User: The binder covers a patch of Bacillus thioredoxin made mostly of loops, edged by helices and a strand.

The target is MPVYRVTDMNFNESVFRGTTPVLVEFTAGWCKPCKELASIIEKISDDKKEEAEFYIADVDECYAIAAKYRITALPTVIVFKDGQQISKHEGLATREKLLELLGV

The starting design, a minibinder, is MRREREIERLYRELERELDRLSEYALAYVRRDEGGGGVDYAKARDENVIRRLRRIIRLYEELLRLEESERDEHRLEFFRRSLEAYERRLRRRR

Backbone model:
């Protein structure tokens, strides 16, 4: 299952559309650890597609959103649920940590 | 031509610094898996701050030579990142 990219233009519509948890990885093309985390997230999205939604936000395409949520390190994962940020994690994370953040 | 060569040189150095920042982040995450102490986190933040300062100077020089909306946004991100790391370091003493 591909993890779709969001931009400043479609972030709110994508992330706040449903009632399941939404995990967003903030990334950049120059960020090597972000690629490692994205691979882990892609595997989780394959297993948990009915329980959560997954997006990538490249800070070069989501710079207003990155400023709004005060992204200061990469990778950063934010989990949203019911229109609210419920958790934030900076740096690499294991599958188990990401599942904990999601609450699934 | 000299200006374009200087811009190319700056981007090459920037790419190297971004690679170093990425490698540093990976190394610190792996070492911190066991719950790292305050001294480990402080050393990590100091090293990241040094890398961010170099990256910021490179973007500032690039922007003096040529306008780039992408580089302006990247510079703003790295300035925000530096500010956050400096604030964390001050709290740790």
């Amino acid at each position: 299952m591909p993890v779709y990219r969001v931009t400043d233009m479609n972030f709110n519509e994508s992330v706040f559309r449903g009632t399941t948890p939404v995990l967003v990885e903030f990334t950049a093309g120059w960020c090597k650890p972000c690629k490692e985390l994205a691979s882990i997230i892609e595997k989780i999205s394959d297993d948990k597609k009915e329980e959560a939604e997954f997006y990538i936000a490249d800070v070069d395409e989501c710079y207003a959103i990155a400023a709004k949520y005060r992204i200061t390190a990469l990778p950063t994962v934010i989990v949203f649920k019911d229109g609210q940020q419920i958790s934030k994690h900076e740096g690499l994370a294991t599958r188990e940590k990401l599942l904990e953040l999601l609450g699934v | 031509m000299r200006r374009e060569r200087e811009i190319e040189r700056l981007y090459r150095e920037l790419e190297r610094e971004l690679d170093r920042l990425s490698e540093y982040a990976l190394a610190y995450v792996r070492r911190d898996e066991g719950g790292g102490g305050v001294d480990y986190a402080k050393a990590r933040d100091e090293n990241v701050i040094r890398r961010l300062r170099r990256i910021i100077r490179l973007y500032e020089e690039l922007l003096r030579l040529e306008e780039s909306e992408r580089d302006e946004h990247r510079l703003e991100f790295f300035r925000r990142s530096l500010e956050a790391y400096e604030r964390r370091l001050r709290r740790r003493r």

How do they meet?

Reply: The binder's first helix lies against target Trp30, Lys32, Pro33 and Leu92. Its third helix covers the target loop from Ile71 to Leu74, flanked by salt bridges to target Asp60 and Glu90. All structures and binding effects here are computed estimates that experiments have yet to confirm. Each candidate makes swaps in the binder and is compared with the reference, the best design so far.

User: How does predicted affinity change with Val29Asn, Arg80Lys and Arg87Lys?

Reply: It falls. Arg80 lies against target Ala67 and hydrogen-bonds to the Ile71 backbone, whereas lysine only grazes target Thr72, so matching the charge may not be enough. Binder Ser22 also loses its bond to the target Lys32 backbone. Asn29 keeps target Leu92 and adds Gly91, while position 87 makes no lasting contact.

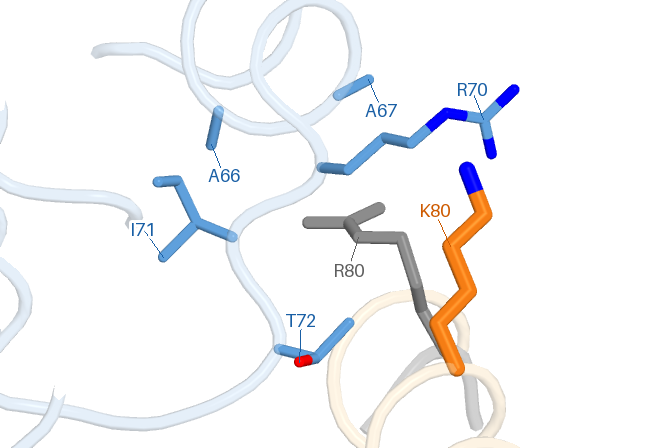
Arg80Lys near target Ala67, Ile71 and Thr72, with the old side chain gray, the new one orange and target residues blue. Each close-up shows one of several predicted models, with close polar atoms joined by dashes; the description keeps to bonds found in a majority of the models.

User: Are Glu23Ser, Arg74Glu and Tyr85Ile enhancing, neutral or detrimental?

Reply: Strongly detrimental to predicted affinity, and the binder sits differently. Reversing the charge at 74 removes the salt bridge to target Asp60, a plausible cause. Glu74 instead hydrogen-bonds to target Thr72, Ile85 moves to target Tyr63, and position 23 loses its faint touch on target Lys32.

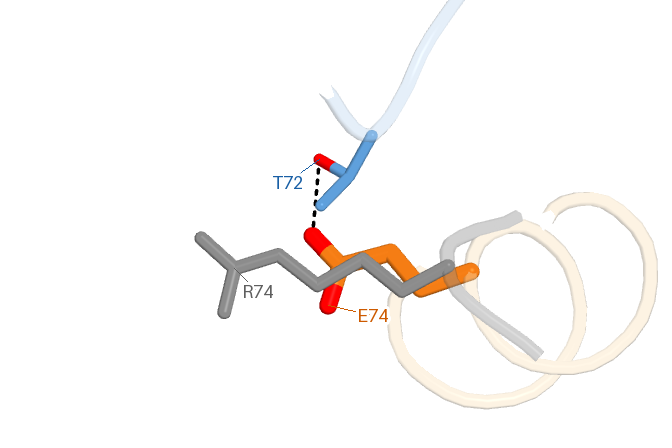
Arg74Glu beside target Thr72, with the old binder laid onto the new pose.

User: Do Leu26Ser, Ser81Ala and Arg88Ala improve binding?

Reply: No, a regression is predicted. Ser26 only brushes target Pro33 and Leu92, which leucine covers, and binder Val29 loses Leu92 too. Ala81 cannot hydrogen-bond to the target Thr72 backbone, and Ala88 gives up the salt bridge to target Glu90. Any of these losses could contribute.

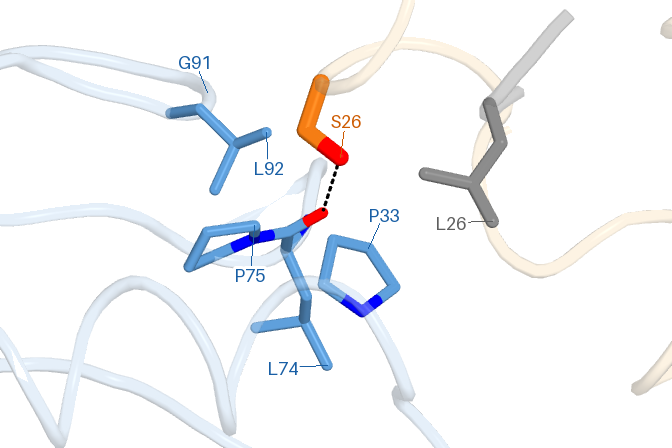
Leu26Ser near target Pro33 and Leu92, with the old binder laid onto the new pose.

User: What happens to predicted affinity with Leu21Trp and Leu26Ser?

Reply: It rises, and this candidate becomes the reference. Leu21 has no lasting contact, but tryptophan's broad ring reaches target Trp30, Cys31 and Leu74. Ser26 keeps target Pro33 but not Leu92, and binder Ser22 loses its bond to the target Trp30 backbone. Burying more nonpolar surface plausibly outweighs those losses, though the swaps come together.

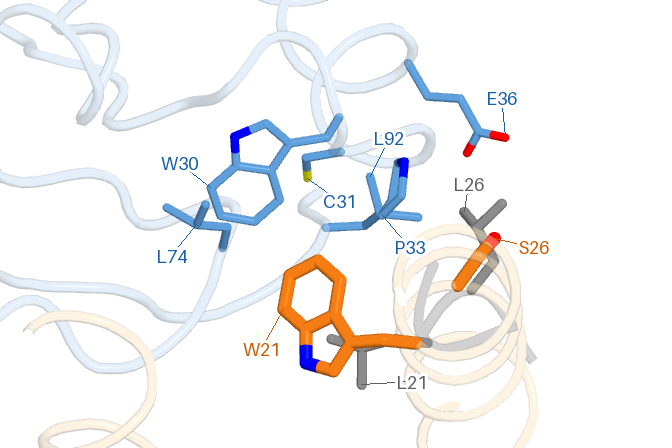
Leu21Trp and Leu26Ser among target Trp30, Cys31, Pro33, Leu74 and Leu92.

User: How would you classify Glu13Arg with Ser81Ala?

Reply: Detrimental, by prediction. Ala81 still rests against target Thr72 but lacks the hydroxyl that bonds to its backbone, and binder Trp21 slips off target Cys31. Position 13 is outside the interface in both designs.

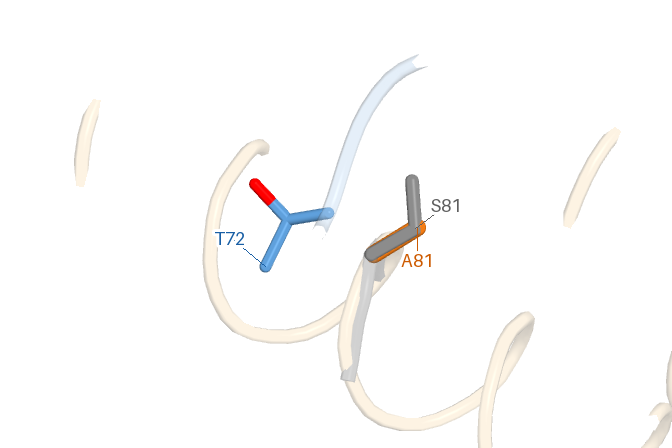
Ser81Ala next to target Thr72.

User: Is His73Lys with Tyr85Trp an improvement?

Reply: No, a large regression is predicted. Lys73 meets target Tyr63 as histidine does, and Trp85 grazes target Thr72 where tyrosine grazes both Thr72 and Ala73. Binder Trp21 loses target Cys31, while binder Ser22 gains target Pro33. These small shifts don't explain such a drop.

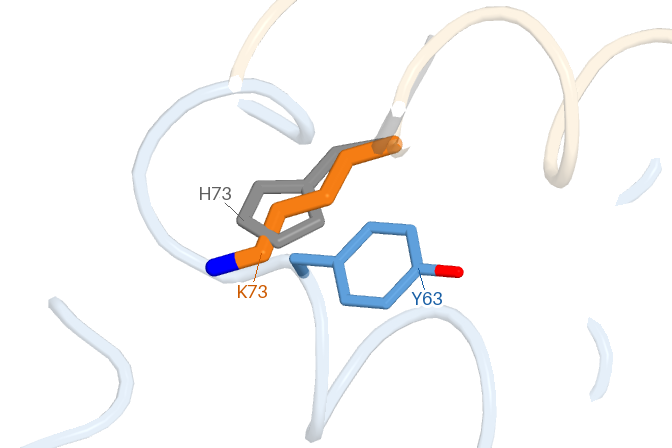
His73Lys beside target Tyr63.

User: Describe the effect of Ser81Ala and Ala84Ser.

Reply: Predicted affinity falls steeply. Both positions still touch target Thr72, but the hydrogen bond from 81 goes, as does binder Trp21's contact with target Cys31. Ser84 supplies no replacement bond, and burying an unpartnered hydroxyl may be costly.

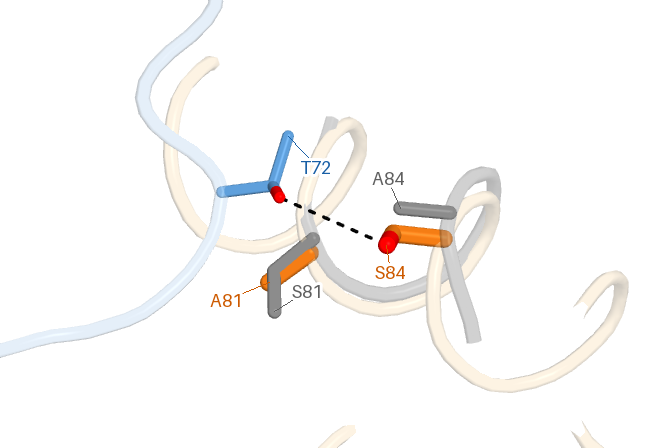
Ser81Ala and Ala84Ser around target Thr72.

User: Where do Tyr24Gly, Val29Gly and Glu69Arg fall: enhancing, neutral or detrimental?

Reply: They are predicted to be strongly detrimental, with a changed pose. Gly29 loses valine's contact with target Leu92, while positions 24 and 69 have no steady partner before or after. Glycine favors flexibility, so placing it at 24 may loosen the binder's first helix.

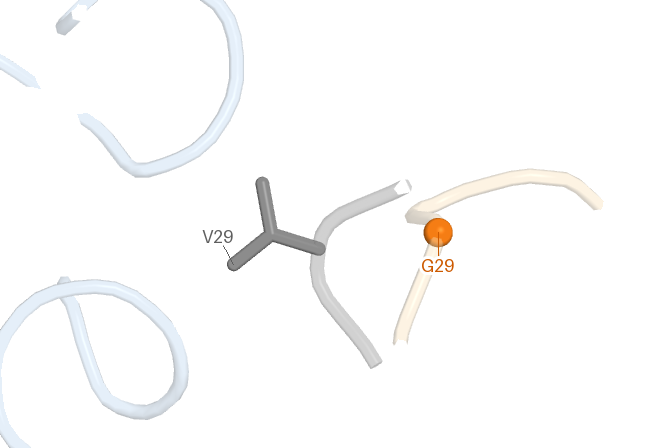
Val29Gly, with the old binder laid onto the new pose and no target residue near enough to draw.

User: Does the candidate with Gly35Pro, Leu52Ser and His73Lys bind better?

Reply: Yes, an improvement is predicted, and it becomes the reference. Lys73 stays against target Tyr63, and positions 35 and 52 stay clear of the target. The first helix resettles: binder Trp21 trades target Cys31 for Ala73, and binder Ser22 leaves target Lys32 for Cys31 and Pro33. The distant swaps may act through the binder's shape, but none can be credited alone.

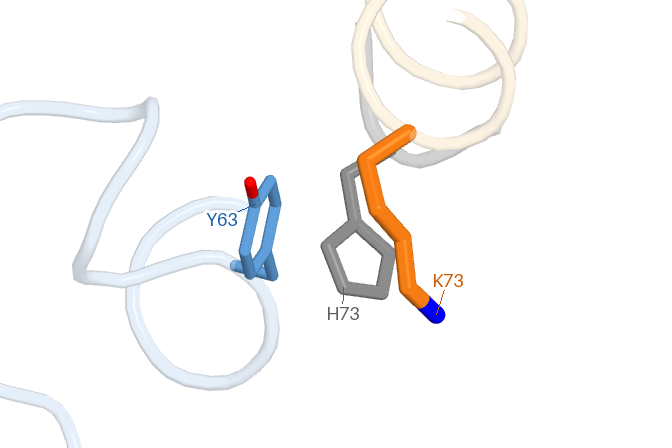
His73Lys against target Tyr63.

User: What do Val29Gly and Asp39Ala do to predicted affinity?

Reply: It holds steady, so the reference stays. Val29 no longer has a lasting contact in this reference, and neither does Asp39. Their replacements make none either, so there seems little to lose.

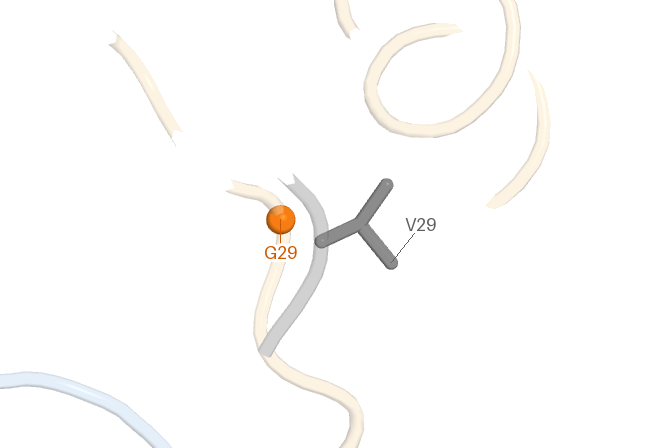
Val29Gly, with no target residue close enough to show.

User: Classify Arg2Pro, Tyr28Ala and Ser81Ala.

Reply: Neutral, as modelled. Position 2 is off the interface, Ala28 gives up tyrosine's contact with target His89, and Ala81 touches target Thr72 without the hydrogen bond. That bond therefore looks dispensable here, although earlier candidates carrying Ala81 fare worse.

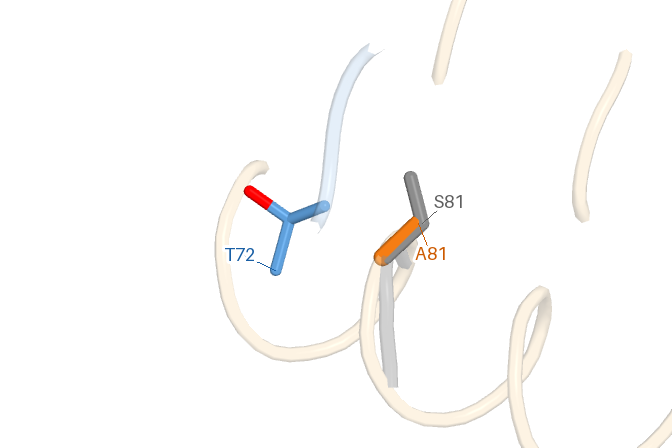
Ser81Ala alongside target Thr72.

User: Do Ser26Met and Tyr28Met make a better binder?

Reply: No, predicted binding is far weaker. In this reference, the backbone of Ser26 hydrogen-bonds to the backbones of target Leu74 and Leu92. Methionine touches target Pro33, Pro75 and Leu92 but loses those bonds, perhaps because its bulk holds the chains apart. Met28 loses target His89 and binder Trp21 loses target Leu74, though binder Phe77 gains target Trp30.

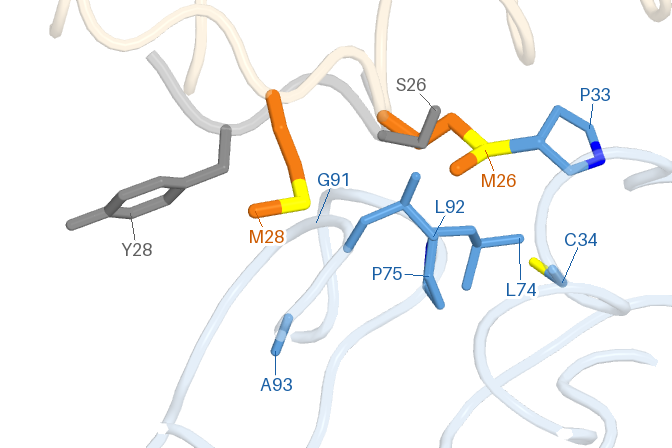
Ser26Met and Tyr28Met near target Pro33, Leu74, Pro75 and Leu92.

User: How does affinity respond to Phe78Met and Ser81Phe?

Reply: Predicted affinity falls, and the pose shifts. Met78 loses phenylalanine's aromatic contact with target Trp30. Phe81 leaves target Thr72 for Tyr63, suggesting that a ring is too large for the space serine occupies.

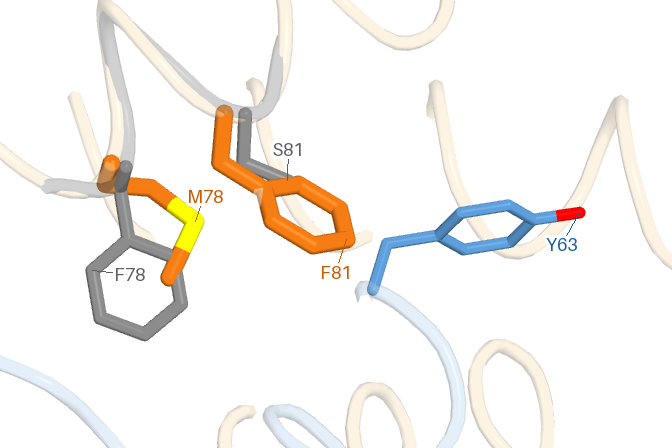
Ser81Phe and Phe78Met with target Tyr63, the old binder laid onto the new pose.

User: Are Glu23Ala, Glu69Arg and Tyr85Trp enhancing, neutral or detrimental?

Reply: Neutral, by prediction. Trp85 keeps tyrosine's contact with target Ala73 and adds a hydrogen bond to the Thr72 backbone, yet the candidate gains nothing overall. Position 23 just skims target Pro33 either way, and 69 remains out of contact.

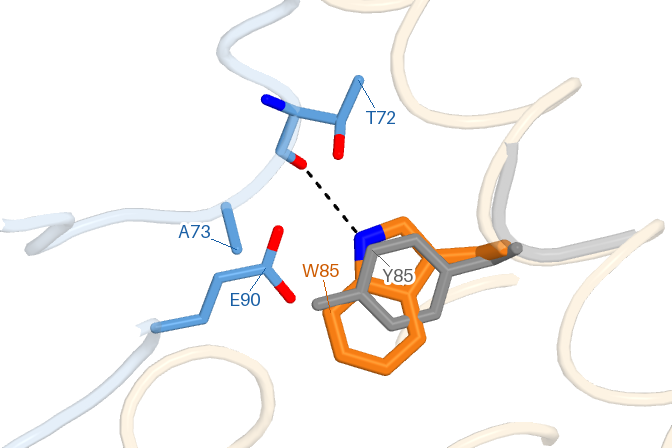
Tyr85Trp near target Thr72, Ala73 and Glu90.

User: Do Leu18Tyr, Arg74Phe and Ser81Gln represent an improvement?

Reply: No, a large regression is predicted, and the pose is too uncertain to read new contacts from. In the reference, Leu18 meets target Trp30, Arg74 pairs with target Asp60, and Ser81 bonds to target Thr72. Phenylalanine cannot form that salt bridge, and the other swaps add bulk, but the cause remains a guess.

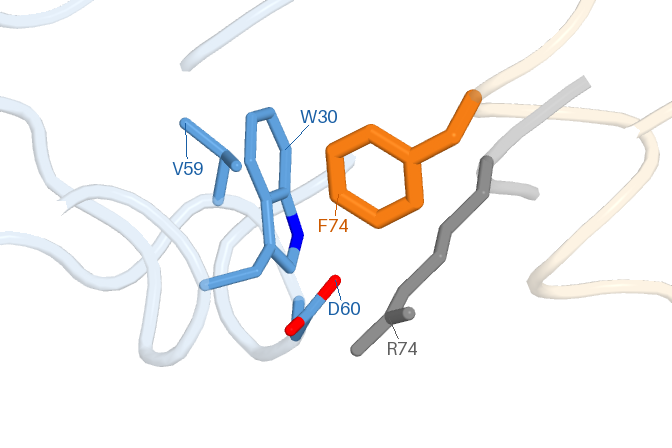
Arg74Phe with target Trp30, Val59 and Asp60.

User: Describe the change from Tyr28Ala, Val29Gly and Arg51Ser.

Reply: Predicted affinity holds steady. Ala28 leaves target His89 and only brushes Glu90, while Gly29 gains a backbone hydrogen bond to that same Glu90. Binder Ser26 also gains contact with target Leu92, and position 51 stays away from the target. Gains and losses may cancel.

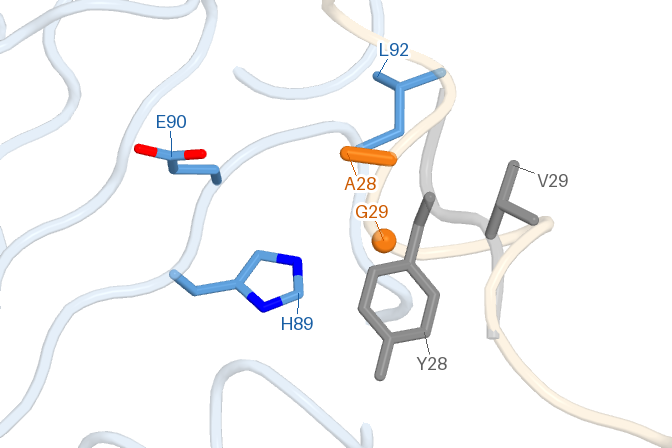
Tyr28Ala and Val29Gly near target His89, Glu90 and Leu92.

User: Which class fits Asp19Lys with Glu23Ala?

Reply: Detrimental to predicted affinity. Asp19 forms a salt bridge with target Lys32, whereas lysine brings a like charge and makes no lasting contact. Position 23 skims target Pro33 as before, and Glu23Ala also appears in a neutral candidate, so the charge reversal is the likelier cause.

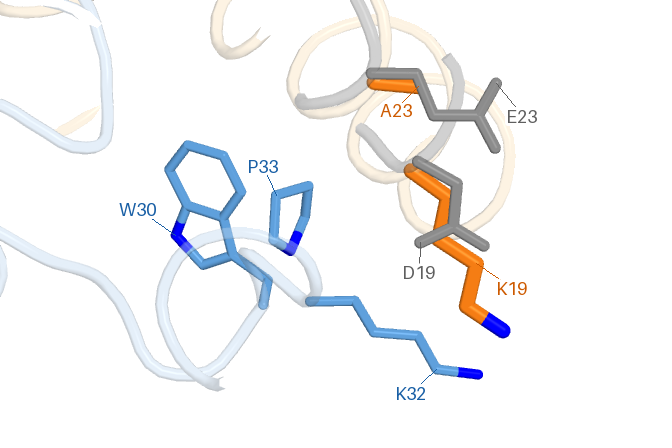
Asp19Lys and Glu23Ala near target Trp30, Lys32 and Pro33.

User: Does Trp21Leu with Tyr85Trp improve binding?

Reply: No, a large regression is predicted. Leucine loses tryptophan's hold on target Trp30, Ala73 and Leu74, and Trp85 only grazes target Thr72 and Ala73. Binder Ser22 leaves target Cys31 and Pro33; it and binder Phe77 gain contacts with target Trp30. Losing the ring at 21 probably matters, though Trp85 also appears in another poor candidate.

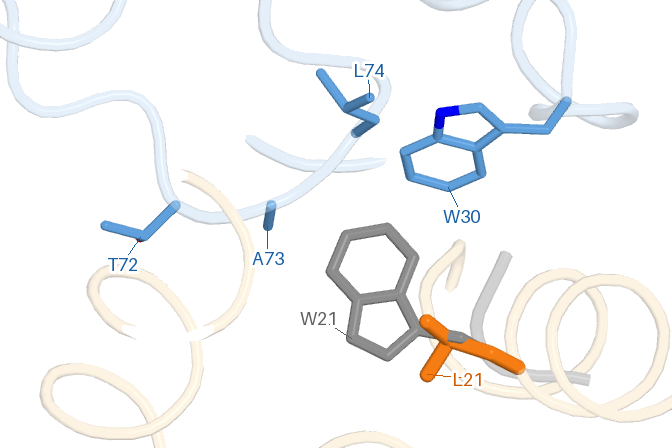
Trp21Leu near target Trp30, Thr72, Ala73 and Leu74.

User: What is the effect of Tyr28Lys and Ser81Met?

Reply: Predicted affinity falls sharply. Lys28 loses target His89 and only brushes Leu92. Met81 touches target Ile71 and Thr72 without serine's hydrogen bond, and seems to displace binder Phe77, which leaves those residues for target Trp30 and Val59. Binder Trp21 loses target Ala73, while binder Glu76 gains target Tyr63. Crowding at 81 is a plausible cause.

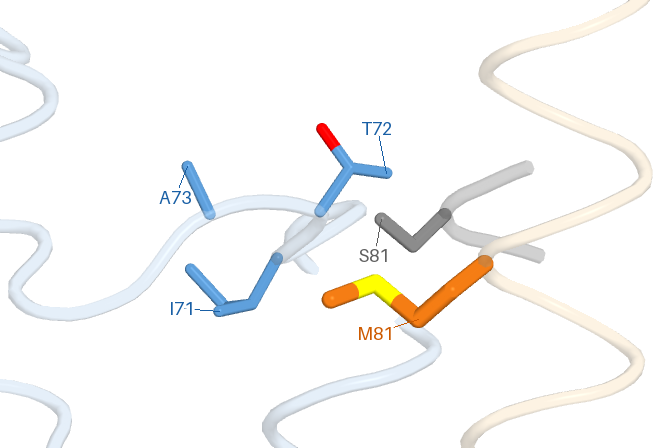
Ser81Met against target Ile71, Thr72 and Ala73.

User: Which design comes out best overall?

Reply: The reference carrying Leu21Trp, Leu26Ser, Gly35Pro, Leu52Ser and His73Lys. Its predicted binding is far better than the starting design's, and its interface is modelled with confidence.

Its sequence is MRREREIERLYRELERELDRWSEYASAYVRRDEGPGGVDYAKARDENVIRRSRRIIRLYEELLRLEESERDEKRLEFFRRSLEAYERRLRRRR

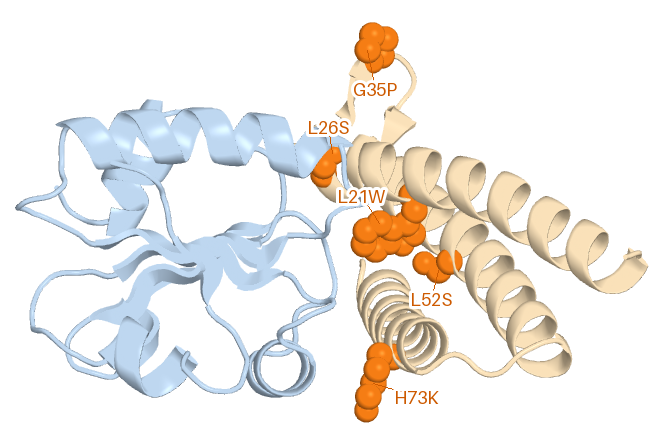
The whole final complex, with the target pale blue, the binder pale orange and side chains that differ from the start as orange spheres.

User: What does this target want from a binder?

Reply: The predictions favor nonpolar cover for target Trp30 and the loop from Ile71 to Leu74, supplied by a large ring at binder position 21, together with Leu18, Phe77 and Phe78. They favor small residues where the chains come close: serine at 26, whose backbone bonds to target Leu74 and Leu92, and Ser81 and Ala84 against target Thr72. At 81, size seems to matter more consistently than the hydrogen bond.

Around the rim, they favor binder Asp19 opposite target Lys32, Arg74 opposite target Asp60, Arg80 reaching the target Ile71 backbone, and perhaps Arg88 opposite target Glu90. Binder positions 23, 28 and 29 tolerate small replacements in the final design.

Since the swaps come in groups, these preferences are inferences. The predictions weigh against reversing the charge at binder positions 19 or 74, shrinking Trp21, and crowding 81 or, once its backbone bonds have formed, 26.